A binder for this site on a CBS domain-containing protein from Euzebya faced a mixed chemical problem. Leucine, isoleucine and alanine side chains shared the surface with charged arginines, and the site ran across both helices and loops. Covering such a surface displaces water from oily and polar groups alike. All structures and outcomes described here were computational predictions, with no experimental check.

Target sequence: MPSIDQDRRLEQPVARCMSETFITLPASSTLCEAAKAMRDRHIGLLLLTDGDELVGVFSERDLVRSLADGDRPDEVHLADRARGDIITVNASASLQDGINAMAKRGIRHLVVVGDDDGQPVGVLSARDVLSEIAVV

Starting binder sequence: HRIRRLIRALANTSDEDEVFTYFSMLYEIMRDEGMSEDEILDEMLDIIFEVMEEKRSEFFGDYDDDEEAEEYFSMMFRVLLRVVARYRNQ

Predicted starting complex, target first:
Amino acid sequence: MPSIDQDRRLEQPVARCMSETFITLPASSTLCEAAKAMRDRHIGLLLLTDGDELVGVFSERDLVRSLADGDRPDEVHLADRARGDIITVNASASLQDGINAMAKRGIRHLVVVGDDDGQPVGVLSARDVLSEIAVV
Amino acid sequence: HRIRRLIRALANTSDEDEVFTYFSMLYEIMRDEGMSEDEILDEMLDIIFEVMEEKRSEFFGDYDDDEEAEEYFSMMFRVLLRVVARYRNQ
């Protein structure tokens, strides 16, 4: 019947499945600059900054939505279309906690922060959790 | 279309065995259409979030019930893990 280890695998820390590579852009950047960054770095989520502060996130899905709505890539800025609430999870939190946070907010990515200093250390995606912890 | 009928059936059940059956059928259809595993996982996640949106509408009589939504999502996510494991072991 079911794998005996599937519930226990969600007890693993978020750090087990997070991507430690992430890219920041100024929130003042254009949609075009975001698209180039995503293409050039093969990344589906950008962290947005204002000075030294994280102020939002911007995903490939956000980009597609914006373009479908008729936004002009050279004229629209990420600050105008980005999600302003950053949803975080501690690196030591369980994958179950991460998945619950995604469900609660209707999102597929979380910013992972360090337990000690609260600074970004990675990004957790729902797809990466599925891919990394499904039994082979 | 068959996919849409399965998504509708999925939205109308809380039984883990039925969810497993419907996810397995969806997975097979997408695989048979030539989708890669990554494409299938993205689509299955889209389906889960779509079902969650419908379920939240059904529970609007109690505005505070995030816990039920999280439990239902967690069940679907665990079932999807089982489905992925099944098709990797083939």

The 90-residue minibinder initially met the target through its third and fourth helices. Each round changed the reference, meaning the best design so far, and was judged against it.

## Round 1: positions 49, 81 and 88

Changing binder Phe49 to Asp, Leu81 to Ser and Arg88 to Leu was predicted to be strongly deleterious. Asp49 traded packing against target Gly106, Ile107 and Arg108 for salt bridges with Arg61 and Arg108. Ser81 hydrogen-bonded to target Gln6 and kept Ile133 but lost Leu130 and Ala134, while Leu88 gave up the hydrogen bonds to target Ser131. The new polar contacts apparently could not repay these combined losses.

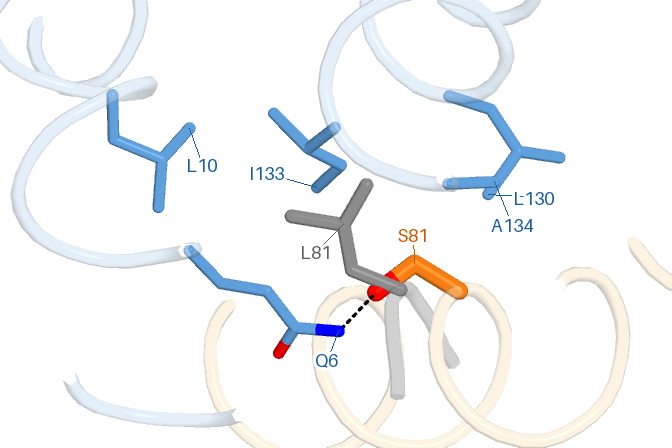
Leu81 to Ser near target Gln6, Leu130, Ile133 and Ala134, with the old side chain gray, the new one orange and target residues blue. Here and below, any dashes link polar atoms that lie close in one sampled model; the discussion ignores those that don't recur across predictions.

## Round 2: position 89

Asn89 to Trp came out neutral in the prediction and was not kept. Both side chains rested against target Val136, so the larger ring found no new partner.

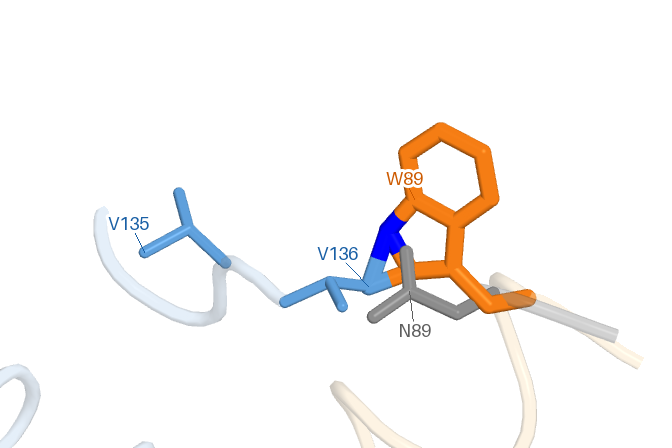
Asn89 to Trp beside target Val135 and Val136.

## Round 3: position 46

For Asp46 to Tyr, the predicted effect was deleterious. The aspartate had formed salt bridges with target Arg61 and Arg108, whereas tyrosine only grazed Arg108, suggesting that the negative charge mattered.

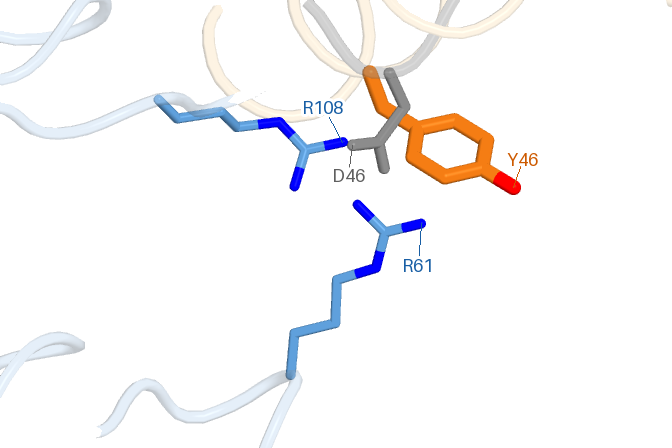
Asp46 to Tyr with target Arg61 and Arg108.

## Round 4: positions 49, 66 and 77

Together, Phe49 to Asp, Asp66 to Trp and Phe77 to Ile were predicted to be severely deleterious. The binder could not be placed reliably, leaving its new contacts unknown. Asp66 had only brushed target Lys104, but Phe49 had covered the target's Gly106 to Arg108 stretch and Phe77 its Ile99, Val129 and Leu130, so losing the rings was a plausible cause.

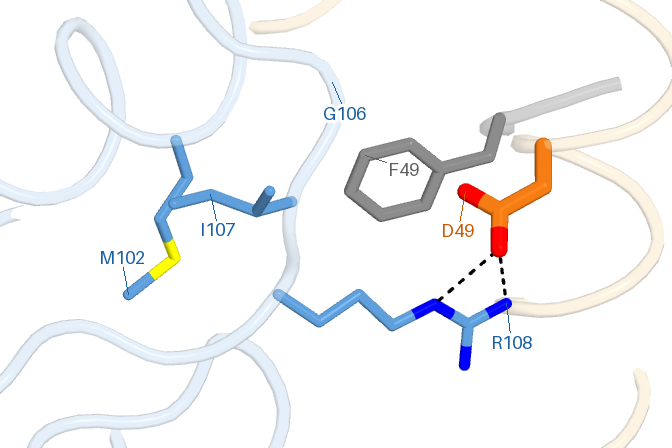
Phe49 to Asp with target Met102, Gly106, Ile107 and Arg108.

## Round 5: position 16

Glu16 to Pro, in the second helix, was predicted to be beneficial and entered the reference. Glutamate had made no lasting contact, and proline only skimmed target Ile4. Meanwhile, binder Arg78 exchanged its salt bridge with target Asp7 for contact with Ile4 and hydrogen bonds to Gln96 and the Asp7 backbone. The benefit may have been indirect, since proline's own contact hardly explained it.

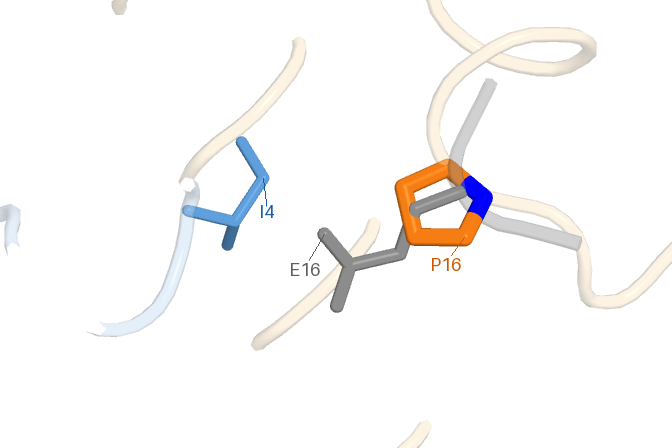
Glu16 to Pro near target Ile4.

## Round 6: positions 49, 56 and 77

Combining Phe49 to Pro, Arg56 to Gln and Phe77 to Tyr had a deleterious predicted effect. The binder shifted, Pro49 lost hold of the target, and Gln56 lacked arginine's hydrogen bond to the target Ala103 backbone. Tyr77 left target Leu10, Val129 and Leu130 for Met102, Ala103, Ala126 and a hydrogen bond to the Ile107 backbone. Proline may also have strained the third helix.

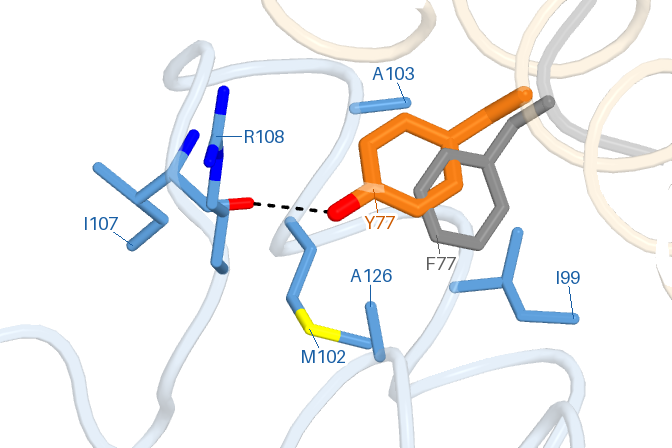
Phe77 to Tyr near target Ile99, Met102, Ala103 and Ile107, with the old binder overlaid on the new pose.

## Round 7: positions 20, 77 and 80

Phe20 to Leu, Phe77 to His and Leu80 to Glu were jointly predicted to be highly deleterious, and no dependable pose emerged. Phe20 had touched target Met1, while Phe77 and Leu80 had both met target Leu130. More polar side chains probably suited that oily patch poorly.

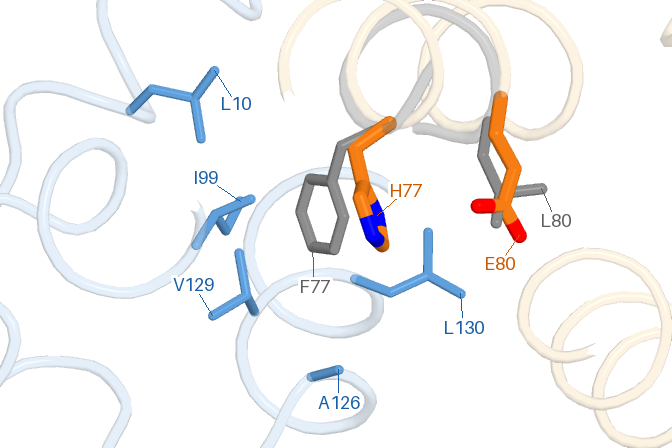
Phe77 to His and Leu80 to Glu with target Leu10, Ile99, Val129 and Leu130.

## Round 8: positions 42, 82 and 88

The prediction for Asp42 to Trp, Arg82 to Leu and Arg88 to Tyr was strongly deleterious. In a shifted pose, Trp42 still touched target Arg127 but offered no salt bridge. Leu82 kept target Met1 while losing Ile4 and the hydrogen bond to the Pro2 backbone, and Tyr88 let go of target Ser131. The lost polar links may have helped hold the binder in register.

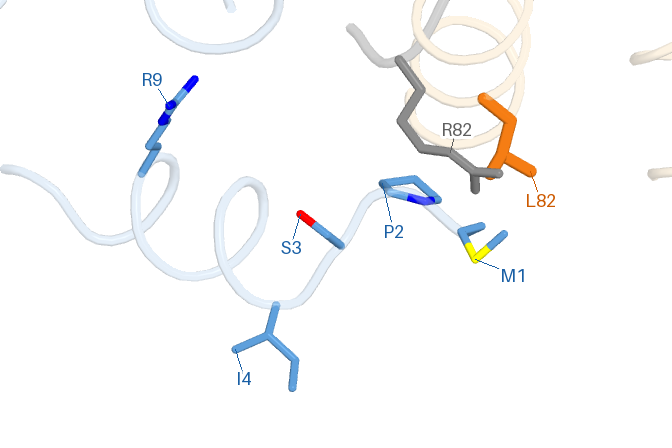
Arg82 to Leu beside target Met1, Pro2 and Ile4.

## Round 9: positions 49, 79 and 81

Changing Phe49 to Leu, Val79 to Met and Leu81 to Lys was predicted to be severely deleterious, with the binder's placement left uncertain. Leu81 had nestled among target Arg9, Leu10, Leu130, Ile133 and Ala134, probably an unwelcoming place for a positive charge. That cost could not be separated from removing the Phe49 ring or enlarging Val79 beside target Ile4.

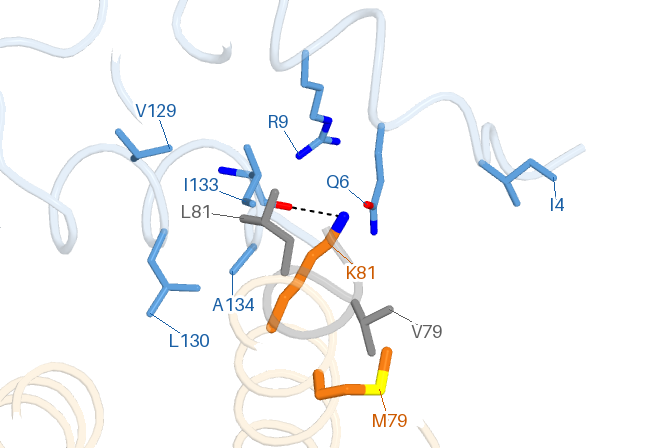
Leu81 to Lys and Val79 to Met with target Ile4, Arg9, Leu130 and Ile133.

## Round 10: positions 73, 80 and 81

Phe73 to His, Leu80 to Asp and Leu81 to Phe proved strongly deleterious in the prediction. His73 kept target Ala103 but lost Ile99, and Asp80 abandoned target Leu130. As the binder moved, Phe81 retained target Leu130 and Ile133 but swapped Arg9, Leu10 and Ala134 for Ala126 and Val129. Added polarity and altered shape may both have spoiled the fit.

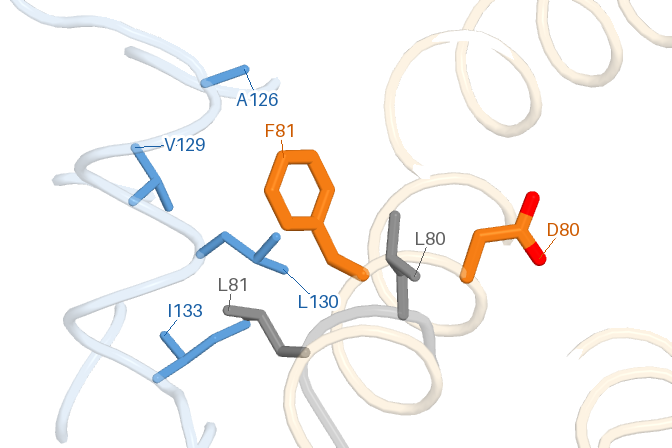
Leu81 to Phe and Leu80 to Asp near target Ala126, Val129, Leu130 and Ile133, with the old binder overlaid on the new pose.

## Round 11: position 41

Leu41 to Glu was predicted to be deleterious. Leucine had lain against target Arg127, Leu130 and Ser131. Glutamate lost Ser131 and added a salt bridge with Arg127, while binder Phe77 lost target Leu10. The ion pair probably did not cover the cost of pulling a charge out of water.

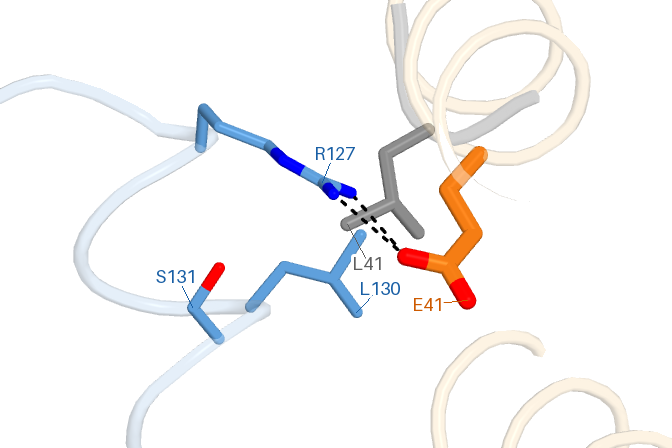
Leu41 to Glu against target Arg127, Leu130 and Ser131.

## Round 12: positions 52, 78 and 82

Together, Met52 to Asn, Arg78 to Lys and Arg82 to Gln were predicted to be beneficial, and they joined Pro16 in the reference. Where methionine had no steady partner, Asn52 hydrogen-bonded to the target Ala103 backbone. Lys78 stayed against target Ile4 and Leu10 without arginine's hydrogen bonds, and Gln82 kept only the bond to the target Pro2 backbone.

Elsewhere, binder Asp38 gained a salt bridge with target Arg127, and binder Phe49 moved from target Gly106 and Ile107 to Met102 and Ala126. No single change could be given the credit.

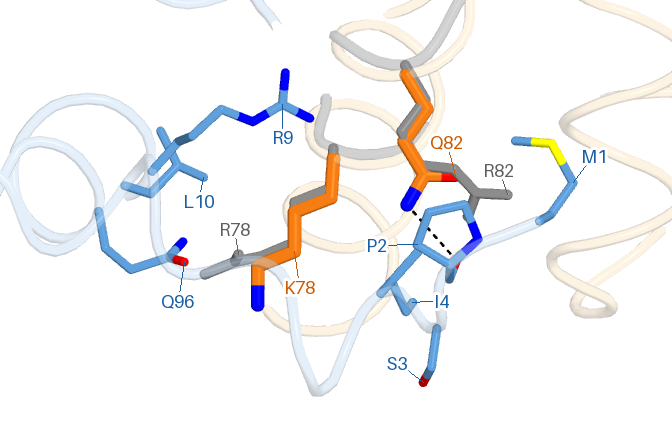
Arg82 to Gln and Arg78 to Lys with target Pro2, Ile4, Leu10 and Gln96.

## Round 13: position 78

The charge reversal Lys78 to Glu had a deleterious predicted effect. Glutamate kept target Leu10 but lost Ile4 and sat near Asp7, where like charges probably repelled. Binder Pro16 and Met75 also lost target Ile4.

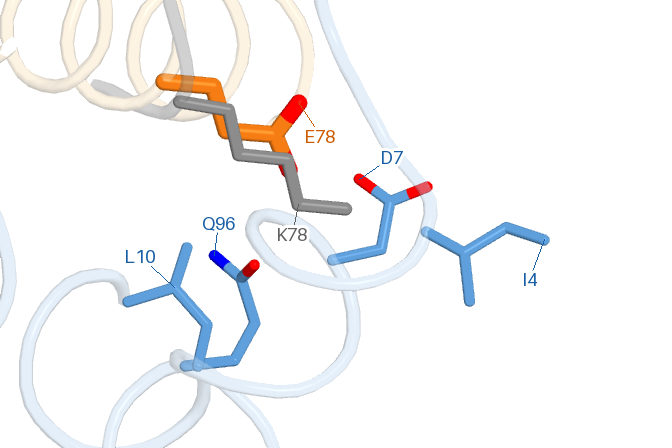
Lys78 to Glu near target Ile4, Asp7 and Leu10.

## Round 14: position 17

Asp17 to Tyr was predicted to be neutral, and the reference stood. Aspartate had no regular partner, and tyrosine reached target Met1, but a contact at the tip of the chain apparently added little.

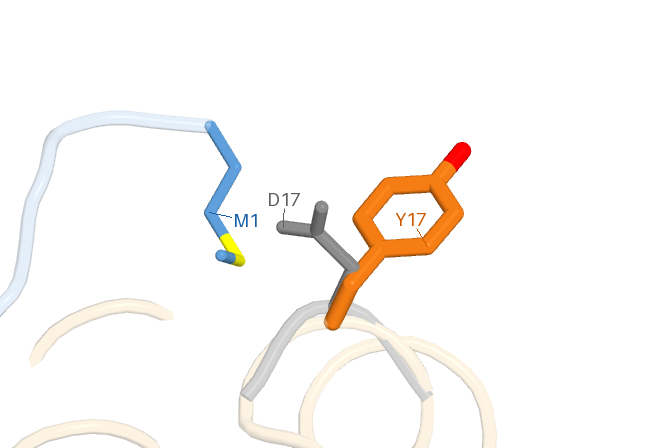
Asp17 to Tyr beside target Met1.

## Round 15: positions 41, 73 and 79

For Leu41 to His, Phe73 to Val and Val79 to Trp, the prediction was deleterious. His41 kept target Leu130 and hydrogen-bonded to Ser131 but lost Arg127, and the smaller Val73 no longer reached target Ile99. Trp79 found target Met1 and Pro2, seemingly too little compensation.

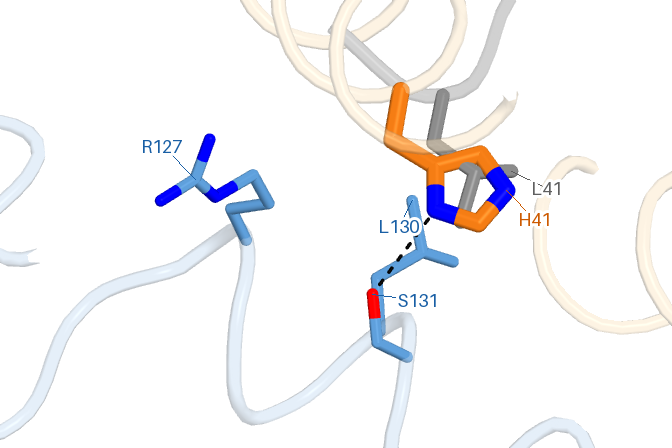
Leu41 to His with target Arg127, Leu130 and Ser131.

## Round 16: position 82

Gln82 to Ser was neutral in the prediction and was not adopted. Serine replaced the hydrogen bond to the target Pro2 backbone with one to Arg9 while leaning on Pro2, apparently an even trade.

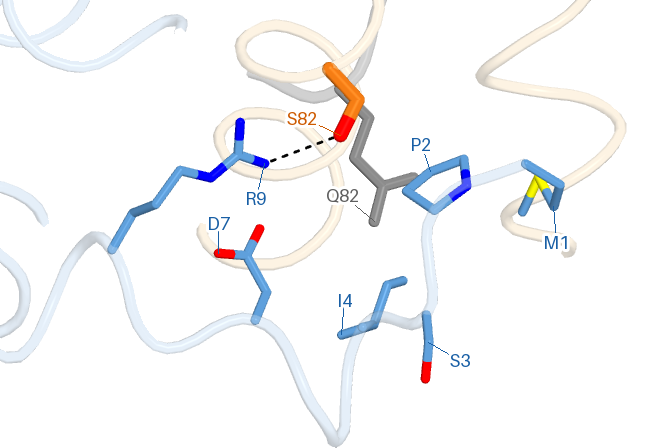
Gln82 to Ser near target Pro2 and Arg9.

## What the predictions favored

The best design came from round 12 and carried Glu16 to Pro, Met52 to Asn, Arg78 to Lys and Arg82 to Gln. It was predicted to improve on the start, with a confidently modelled interface.

Final binder sequence: HRIRRLIRALANTSDPDEVFTYFSMLYEIMRDEGMSEDEILDEMLDIIFEVNEEKRSEFFGDYDDDEEAEEYFSMMFKVLLQVVARYRNQ

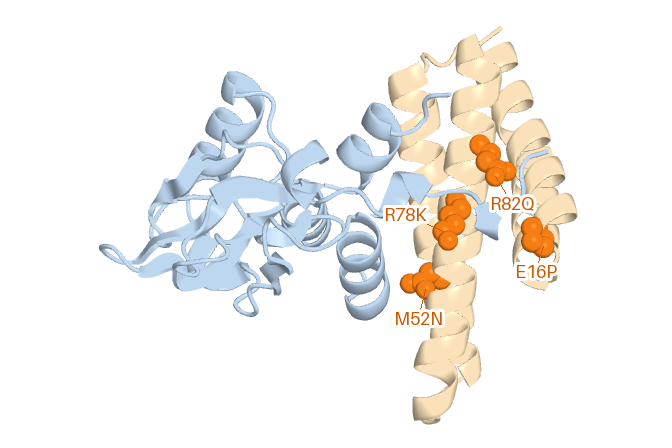
The final complex, with the target pale blue, the binder pale orange and side chains that differ from the start as orange spheres.

The predictions favored a hydrophobic binder face: leucines at 41, 45, 80 and 81 around target Leu130, phenylalanines at 73 and 77 against target Ile99, and another at 49 beside target Arg108. Most of that evidence came from combined changes, and Leu45 was never varied.

Around this face, the favored design placed acids at 38, 42 and 46 opposite target arginines, though only Asp46 was tested alone. Binder Asn52, Arg56 and Arg88 hydrogen-bonded to the target backbone. Proline was preferred to glutamate at 16, and lysine to glutamate at 78, while 17, 82 and 89 each tolerated a substitution.

The predictions argued against putting charged or polar side chains into the hydrophobic face, even for a new salt bridge, against replacing the arginine-facing acids with aromatic rings, and against placing an acid beside target Asp7.